# Designing a minibinder against a Paenibacillus sugar phosphate isomerase/epimerase

The target is a sugar phosphate isomerase/epimerase from Paenibacillus, possibly a single domain of it.

Target sequence: MAFIRRFSADSHTGSRGLHPQTARSGKEREEALRCVEREVRTAAEYGADYILFHYPFVPIFPLETKHVYSNMPKPGERYEADQIDAALFRDISLRLFNALCELQHRYGQHIVLEHDFWGEHEKLLTMMFREHPEIGLVVDTSRLDVSARAFHTVEPMRWLEDIAPYVYLVHYSNVRYEEDRFIHHLPVLPEHDEDDRFGDAYTYLAYLAQRNERFHVTFEHHASLIDRDLLLELYARTERLFKSSLEESAPA

Starting binder sequence: MKKYSKVFQIFADGTVEEKYNEYPREIGRPVDVELSPEEIEKFRKLAEEHNFSSVVVVVEIDEDDE

A model of the two together, with the target as the first chain:
Amino acid sequence: MAFIRRFSADSHTGSRGLHPQTARSGKEREEALRCVEREVRTAAEYGADYILFHYPFVPIFPLETKHVYSNMPKPGERYEADQIDAALFRDISLRLFNALCELQHRYGQHIVLEHDFWGEHEKLLTMMFREHPEIGLVVDTSRLDVSARAFHTVEPMRWLEDIAPYVYLVHYSNVRYEEDRFIHHLPVLPEHDEDDRFGDAYTYLAYLAQRNERFHVTFEHHASLIDRDLLLELYARTERLFKSSLEESAPA
Amino acid sequence: MKKYSKVFQIFADGTVEEKYNEYPREIGRPVDVELSPEEIEKFRKLAEEHNFSSVVVVVEIDEDDE
């Protein structure tokens, strides 16, 4: 019999066409927030360690796309959130984070946000975490790398510098780029680090590890792509990274 | 001090994905555990009934009873 120690929930409120941040009407945003509250309450009732929402929240009716990540814009398109006036987007974002903090306090349920979309409002989004550091940030290394290559305005290392203190969890996997697509949920292997066909997931993790001593890591590679020996090597490499990062950040 | 863990992501549609670790800055050791069909159905139903896309379950085994 397996021992179950922890439980966490992933929510897709935005994937049902409700979006508390980028929906066009205040009524739709209010309905989306009611759905978020119900999910937070339920996660708390079941004793979840955290509830995860994808962030920024997906629009109520996202544009049809054929991207590998179905909610990413095509090359040359903008995220729907980027088409909202910056002052309005700031006001909506403040209301959202205040609501999430209130729900976290009211139900005693840790809320974490996985960053899916990089757009023109990144400084505003970073400020939300600075003002509400009790909300956890989840970084997916493959999504970050895909975004950095797809959009010239995404500077992954600068973004990581700004958000490192707020990272609660890293979804750790790599991506391989082919001529007309990419393949994700690959193991992060040393032979990939100097190969421009692969993402920079190890570099992102190493950068975060030097700046944050408390985040969790989930290895998200497909289990079928790795045998036990390779998994142990991957574990050992990551463990060495974390130990060396502690030595560099410790006072002498 | 070493923890043996395995992570399962159980989707409302019944898909189960195996993942690894989930400790603060600590790398556990791989463990060969499986969830029973009854446990999988329990978490799948929890996700479906409460509008979660998935639940993430961390299974740990204490090392001191080797």

Every structure and outcome here is a computer prediction, and none has been tested in the lab.

## Design 1: P24V

Q: Binder P24 sits in a loop and rests against the target's H216. What's the likely effect of P24V?

A: Likely a loss in binding, so the starting design remains the baseline. Valine still reaches H216, but binder R25 loses its hydrogen bond to the backbone of target F242, and binder N51 loses one to target E39. Proline's ring restricts the backbone, so it may help hold this loop and its neighboring arginine in position.

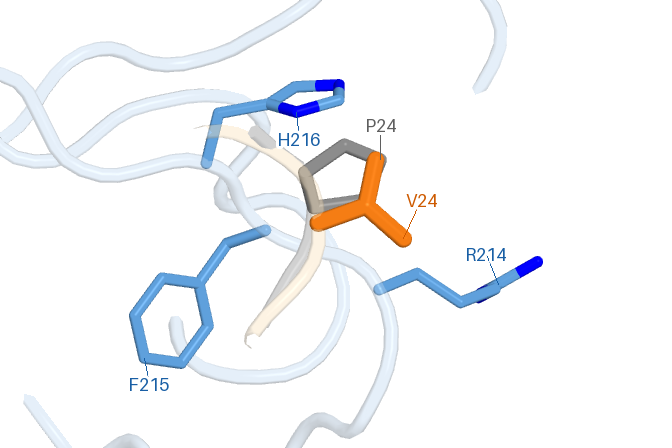
P24V near target R214, F215 and H216, with the old side chain in gray, the new one in orange and target residues in blue. In every panel, a dashed line is a polar contact in that particular model; only those that persist from model to model count as bonds in the text.

## Design 2: Y20W/N51D

Q: Y20, on the binder's second strand, pairs its backbone with target F219 and nestles against F219, H221, L231 and Y235. Binder N51, in a loop, hydrogen-bonds to target R16 and E39. If the binder carried Y20W/N51D, would its binding get stronger?

A: No, it is predicted to weaken instead. W20 keeps the backbone pairing but packs only against L231. D51 forms a salt bridge with R16 and loses the bond to E39, while binder F43 slips off target F7. Tryptophan may fit poorly, or aspartate may be unwelcome near the acidic E39, but this design cannot separate the two.

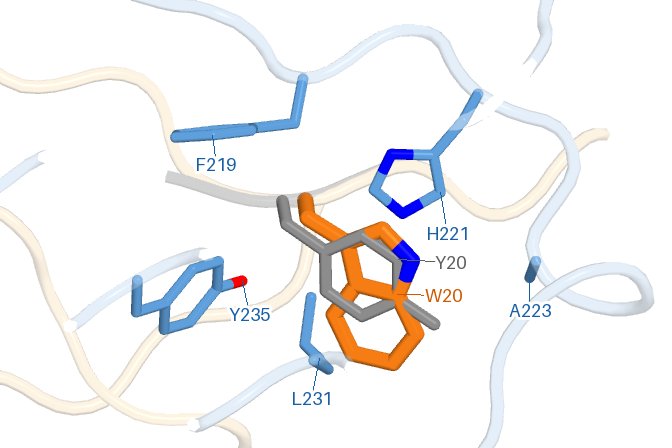
Y20W with target F219, H221, A223, L231 and Y235.

## Design 3: N51Y

Q: Binder N51 lies against target R16 and hydrogen-bonds to both it and E39. Can you tell me whether N51Y improves or worsens binding?

A: It worsens predicted binding. Y51 makes a backbone hydrogen bond with target H12, but the contacts with R16 and E39 disappear. Asparagine's compact amide can both donate and accept hydrogen bonds, which probably suits these oppositely charged partners better than a bulky ring does.

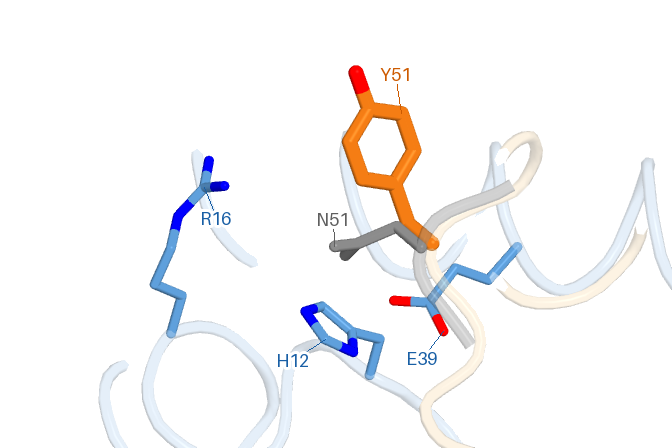
N51Y with target H12, R16 and E39.

## Design 4: K19D

Q: K19, on the binder's second strand, forms a salt bridge with target E220. What's the likely effect of K19D?

A: Likely a loss in binding. D19 only grazes target F219, E220 and H221. Nearby, binder N21 picks up target T218, and binder E22 meets F219 as binder I27 leaves it. The simplest explanation is charge: a long, positive side chain that reaches E220 gives way to a short, negative one that would repel it.

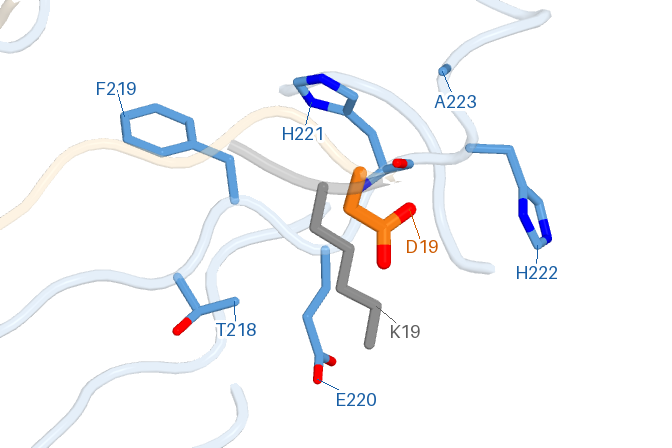
K19D beside the target stretch from T218 to A223.

## Design 5: R25W

Q: The binder's loop residue R25 hydrogen-bonds to the backbone of target A209, N212 and F242, pairs its own backbone with F215, and lies against A209, E213 and F242. If the binder carried R25W, would its binding get stronger?

A: No, the model expects it to weaken. It cannot place this binder reliably, so there are no new contacts to interpret. Arginine's flexible chain ends in a group that can donate hydrogen bonds to several backbone carbonyls at once, a role that a rigid tryptophan probably cannot fill.

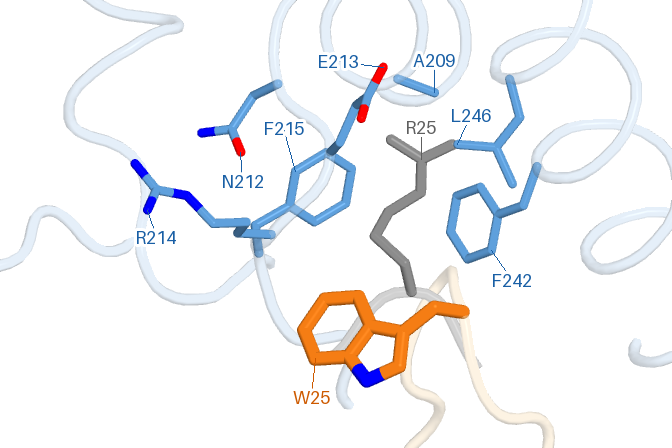
R25W laid onto the earlier design's pose, with target A209, N212, E213, R214, F215, F242 and L246.

## Design 6: P30S

Q: P30, on the binder's third strand, sits against L231, L232 and Y235 of a target helix. Can you tell me whether P30S improves or worsens binding?

A: It worsens binding in the prediction. S30 just brushes L231 and Y235, and farther away, binder F43 and V58 lose their packing against target F7 and R6, respectively. Proline's nonpolar ring seems a better cover for this hydrophobic patch than a small, polar serine.

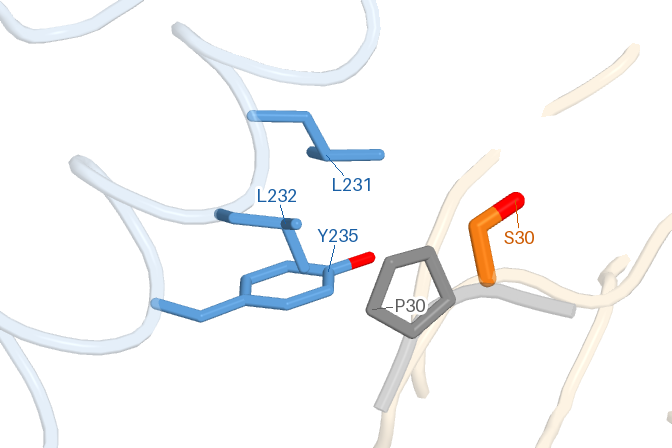
P30S with target L231, L232 and Y235.

## Design 7: F52Q

Q: F52, in the loop before the binder's fourth strand, tucks in among target A9, E39, T42 and A43. What's the likely effect of F52Q?

A: Likely a large loss in binding, and the model finds no trustworthy arrangement for the complex. Small residues such as A9 and A43 leave room for a ring between the target's strand and helix. Phenylalanine probably anchors the binder there, whereas glutamine offers less nonpolar surface and an amide that is costly to bury.

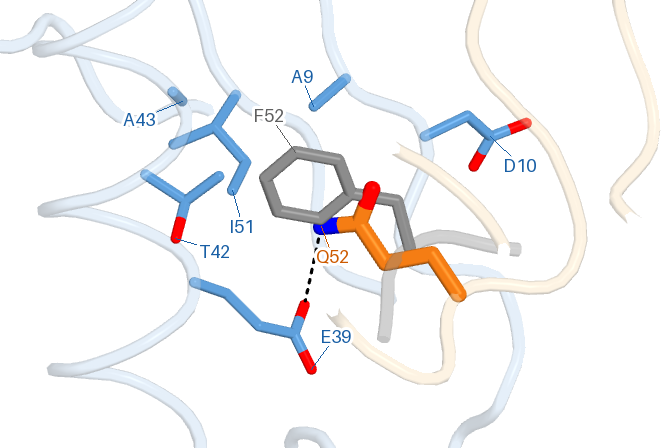
F52Q with target A9, D10, E39, T42, A43 and I51.

## Design 8: Y20R/N21F

Q: Binder Y20 touches target F219, H221, L231 and Y235, and its strand neighbor N21 also leans on F219. If the binder carried Y20R/N21F, would its binding get stronger?

A: No, predicted binding stays about the same, and the baseline is unchanged. R20 keeps the backbone pairing and the contacts with F219 and Y235, but gives up H221 and L231. F21 settles against target Y50, L169, H216 and T218, while binder E22 replaces I27 against F219. A gain at position 21 may offset a loss at 20, though both changes could simply be neutral.

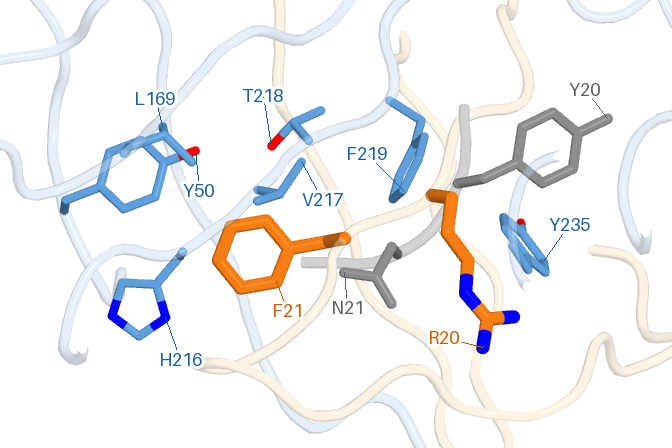
Y20R/N21F with target Y50, L169, H216, V217, T218, F219 and Y235.

## Design 9: V59W

Q: V59, on the binder's fourth strand, rests against target F3. Can you tell me whether V59W improves or worsens binding?

A: It worsens modelled binding. W59 still meets F3 and gains no new partner, so the contacts do not explain the drop. One possibility is that the compact, branched valine supports the strand better.

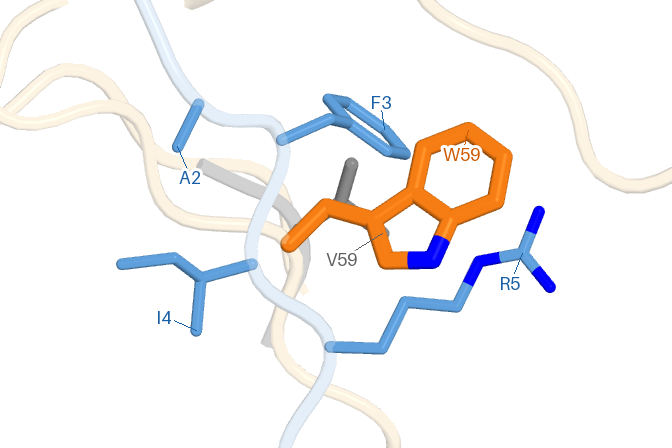
V59W with target A2, F3, I4 and R5.

## Design 10: N51E/V58D

Q: Binder N51 hydrogen-bonds to target R16 and E39. Binder V58, on the fourth strand, pairs its backbone with target R5 and R6 and lies against R6. What's the likely effect of N51E/V58D?

A: Likely a large loss in binding, with no dependable placement of the binder. E51 could repel target E39, and aspartate, which generally favors strands much less than valine, could disturb the pairing despite the nearby arginines. Either change, or both, may be responsible.

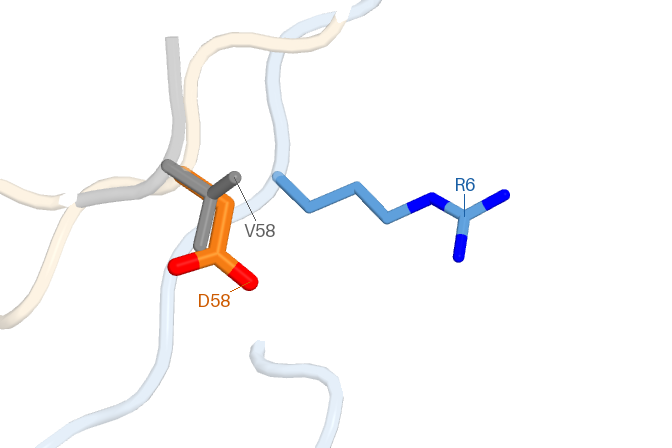
V58D with target R6.

## Design 11: G28T

Q: G28, on the binder's third strand, makes only a glancing contact with target Y235. If the binder carried G28T, would its binding get stronger?

A: Yes, it is predicted to get stronger, and this design becomes the baseline. T28 is likewise only in faint contact with Y235, so the interface offers no clear explanation. Threonine favors strands and glycine is very flexible, so the change may steady the binder's own fold.

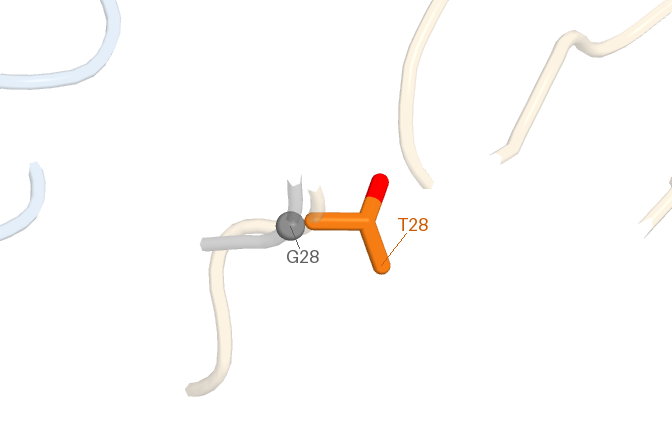
G28T, with no target residue close enough to be drawn.

## Design 12: R25N/F52N

Q: In the new baseline, binder R25 contacts target A209, N212 through F215, and F242, while binder F52 sits among target A9, E39, T42 and A43. Can you tell me whether R25N/F52N improves or worsens binding?

A: It greatly worsens predicted binding. N25 has only a hydrogen bond to the backbone of target E213, and N52 holds no consistent contact. Binder I27 leaves target F219, Y235 and T238, although binder N21 finds Y235 and binder Y23 finds target R6. Asparagine probably lacks both arginine's reach and phenylalanine's nonpolar bulk. Designs 5 and 7 suggest that both positions are sensitive, but their shares of this loss are unknown.

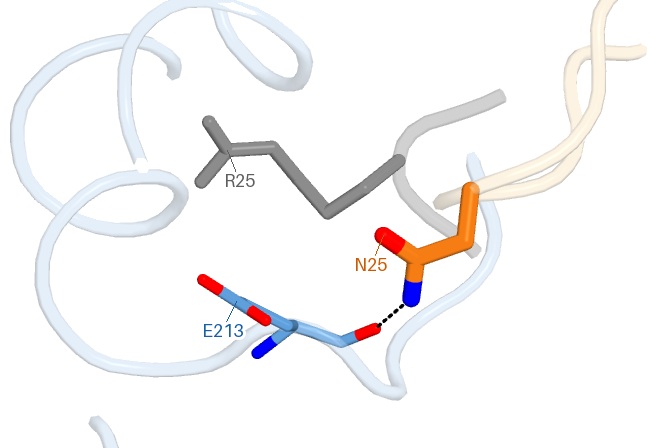
R25N near target E213, with the old binder laid onto the new pose.

## Design 13: V59E

Q: Binder V59 still lies against target F3, with target R5 nearby. What's the likely effect of V59E?

A: Likely a loss in binding. E59 leaves F3 to lie along R5 and form a salt bridge with it, and binder V56 and V57 gain contacts with target S8 and R5, respectively. An exposed salt bridge may not repay the lost hydrophobic contact. Since tryptophan keeps F3 and also fares worse, valine's size and strand preference probably matter too.

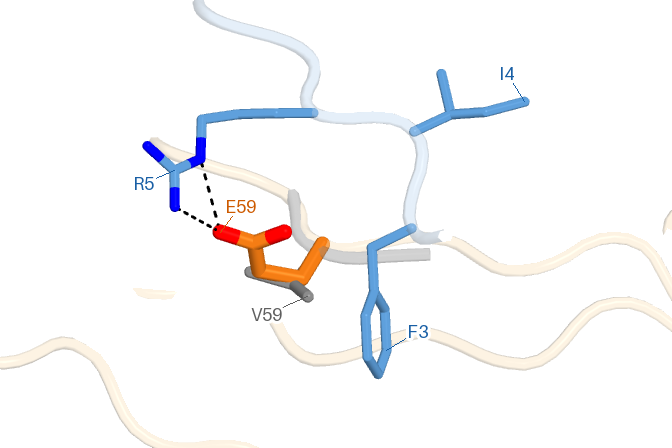
V59E with target F3, I4 and R5.

## Design 14: N21R

Q: In the baseline, binder N21 hydrogen-bonds to the backbone of target V217 and leans on F219. If the binder carried N21R, would its binding get stronger?

A: Yes, the model expects it to strengthen, so N21R joins G28T in the baseline. R21 hydrogen-bonds to target T218 and, through a backbone bond, to Y235. Binder E22 now lies against target F219, Y235 and F242. In exchange, binder Y20 loses target H221, P24 loses H216, and R25 loses its bond to A209. Arginine's length and hydrogen-bond donors may let this stretch settle into a better overall fit.

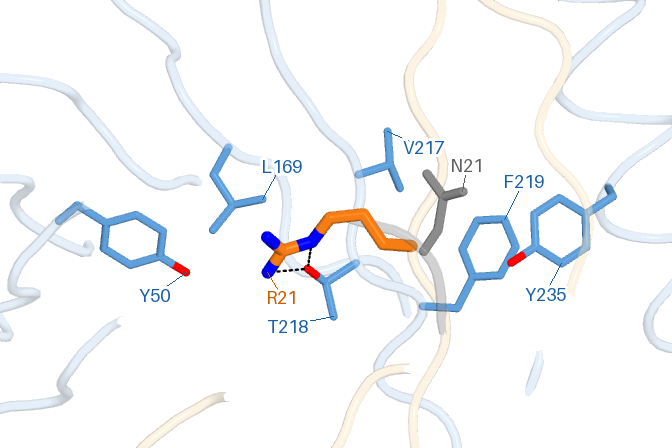
N21R with target Y50, L169, V217, T218, F219 and Y235.

## Design 15: E26V/F43Y

Q: The binder's loop residue E26 has no lasting contact with the target, while F43, on the binder's helix, rests against target F7. Can you tell me whether E26V/F43Y improves or worsens binding?

A: It improves predicted binding, and both changes are kept. V26 also stays mostly clear of the target, and Y43 only skims target R5 and F7. Binder V59 gains target R5 and E60 gains I4, while binder E22 loses target F242, I27 loses E239, and R25 loses a bond to the E213 backbone. The effect may be indirect, through a shift in how the binder sits, and neither change can be credited alone.

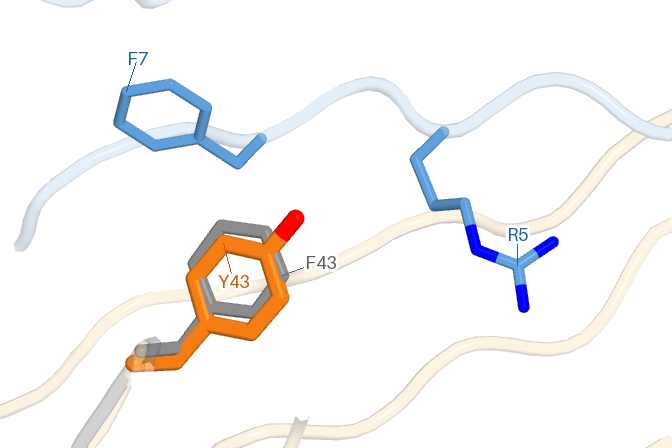
F43Y with target R5 and F7.

## What this target wants from a binder

The best design carries N21R/E26V/G28T/F43Y. It is predicted to bind far better than the starting design, and the model is confident in its interface.

Final binder sequence: MKKYSKVFQIFADGTVEEKYREYPRVITRPVDVELSPEEIEKYRKLAEEHNFSSVVVVVEIDEDDE

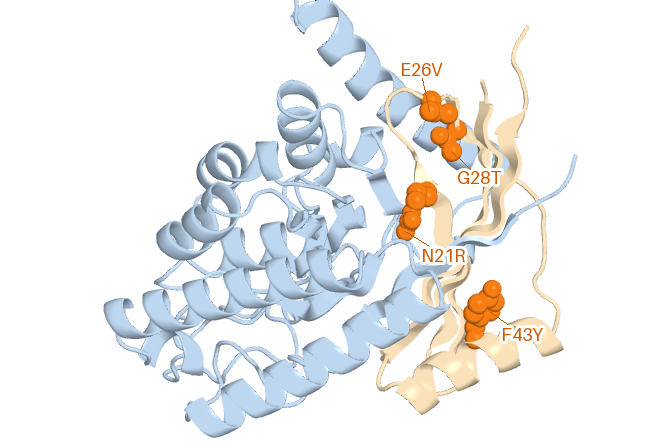
The final complex, with the target in pale blue, the binder in pale orange and the side chains that differ from the start as orange spheres.

The predictions favor a binder that pairs with two target strands. Binder Y20 and E22 make backbone bonds with target F219 and V217, and binder S53 through E60 run along target D10 to I4. Strand-friendly side chains appear to help, particularly valine at binder position 59 and threonine at 28, which touches target Y235 in the final model.

For packing, the predictions favor phenylalanine at binder position 52, among target A9, E39, T42 and A43, and proline at 30, against L231, L232 and Y235. Proline also suits the loop at 24. Tyrosine is a reasonable choice at 20, although arginine is tolerated there alongside N21F.

For polar contacts, they favor lysine at binder position 19 facing target E220, arginine at 21 reaching target Y50 and T218, and asparagine at 51 bonding to target E39. Arginine is also preferred at 25, where it ends up in a salt bridge with target E213. V26 and Y43 are supported only as a pair.

The predictions disfavor polar replacements at binder positions 30 and 52, a negative charge at 19 or 59, and bulky rings at 25, 51 or 59. Acids at 51 and 58 and tryptophan at 20 are suspect, but appear only in combined changes. A new salt bridge is not enough in itself, as designs 2 and 13 each gain one and are still predicted to bind more weakly.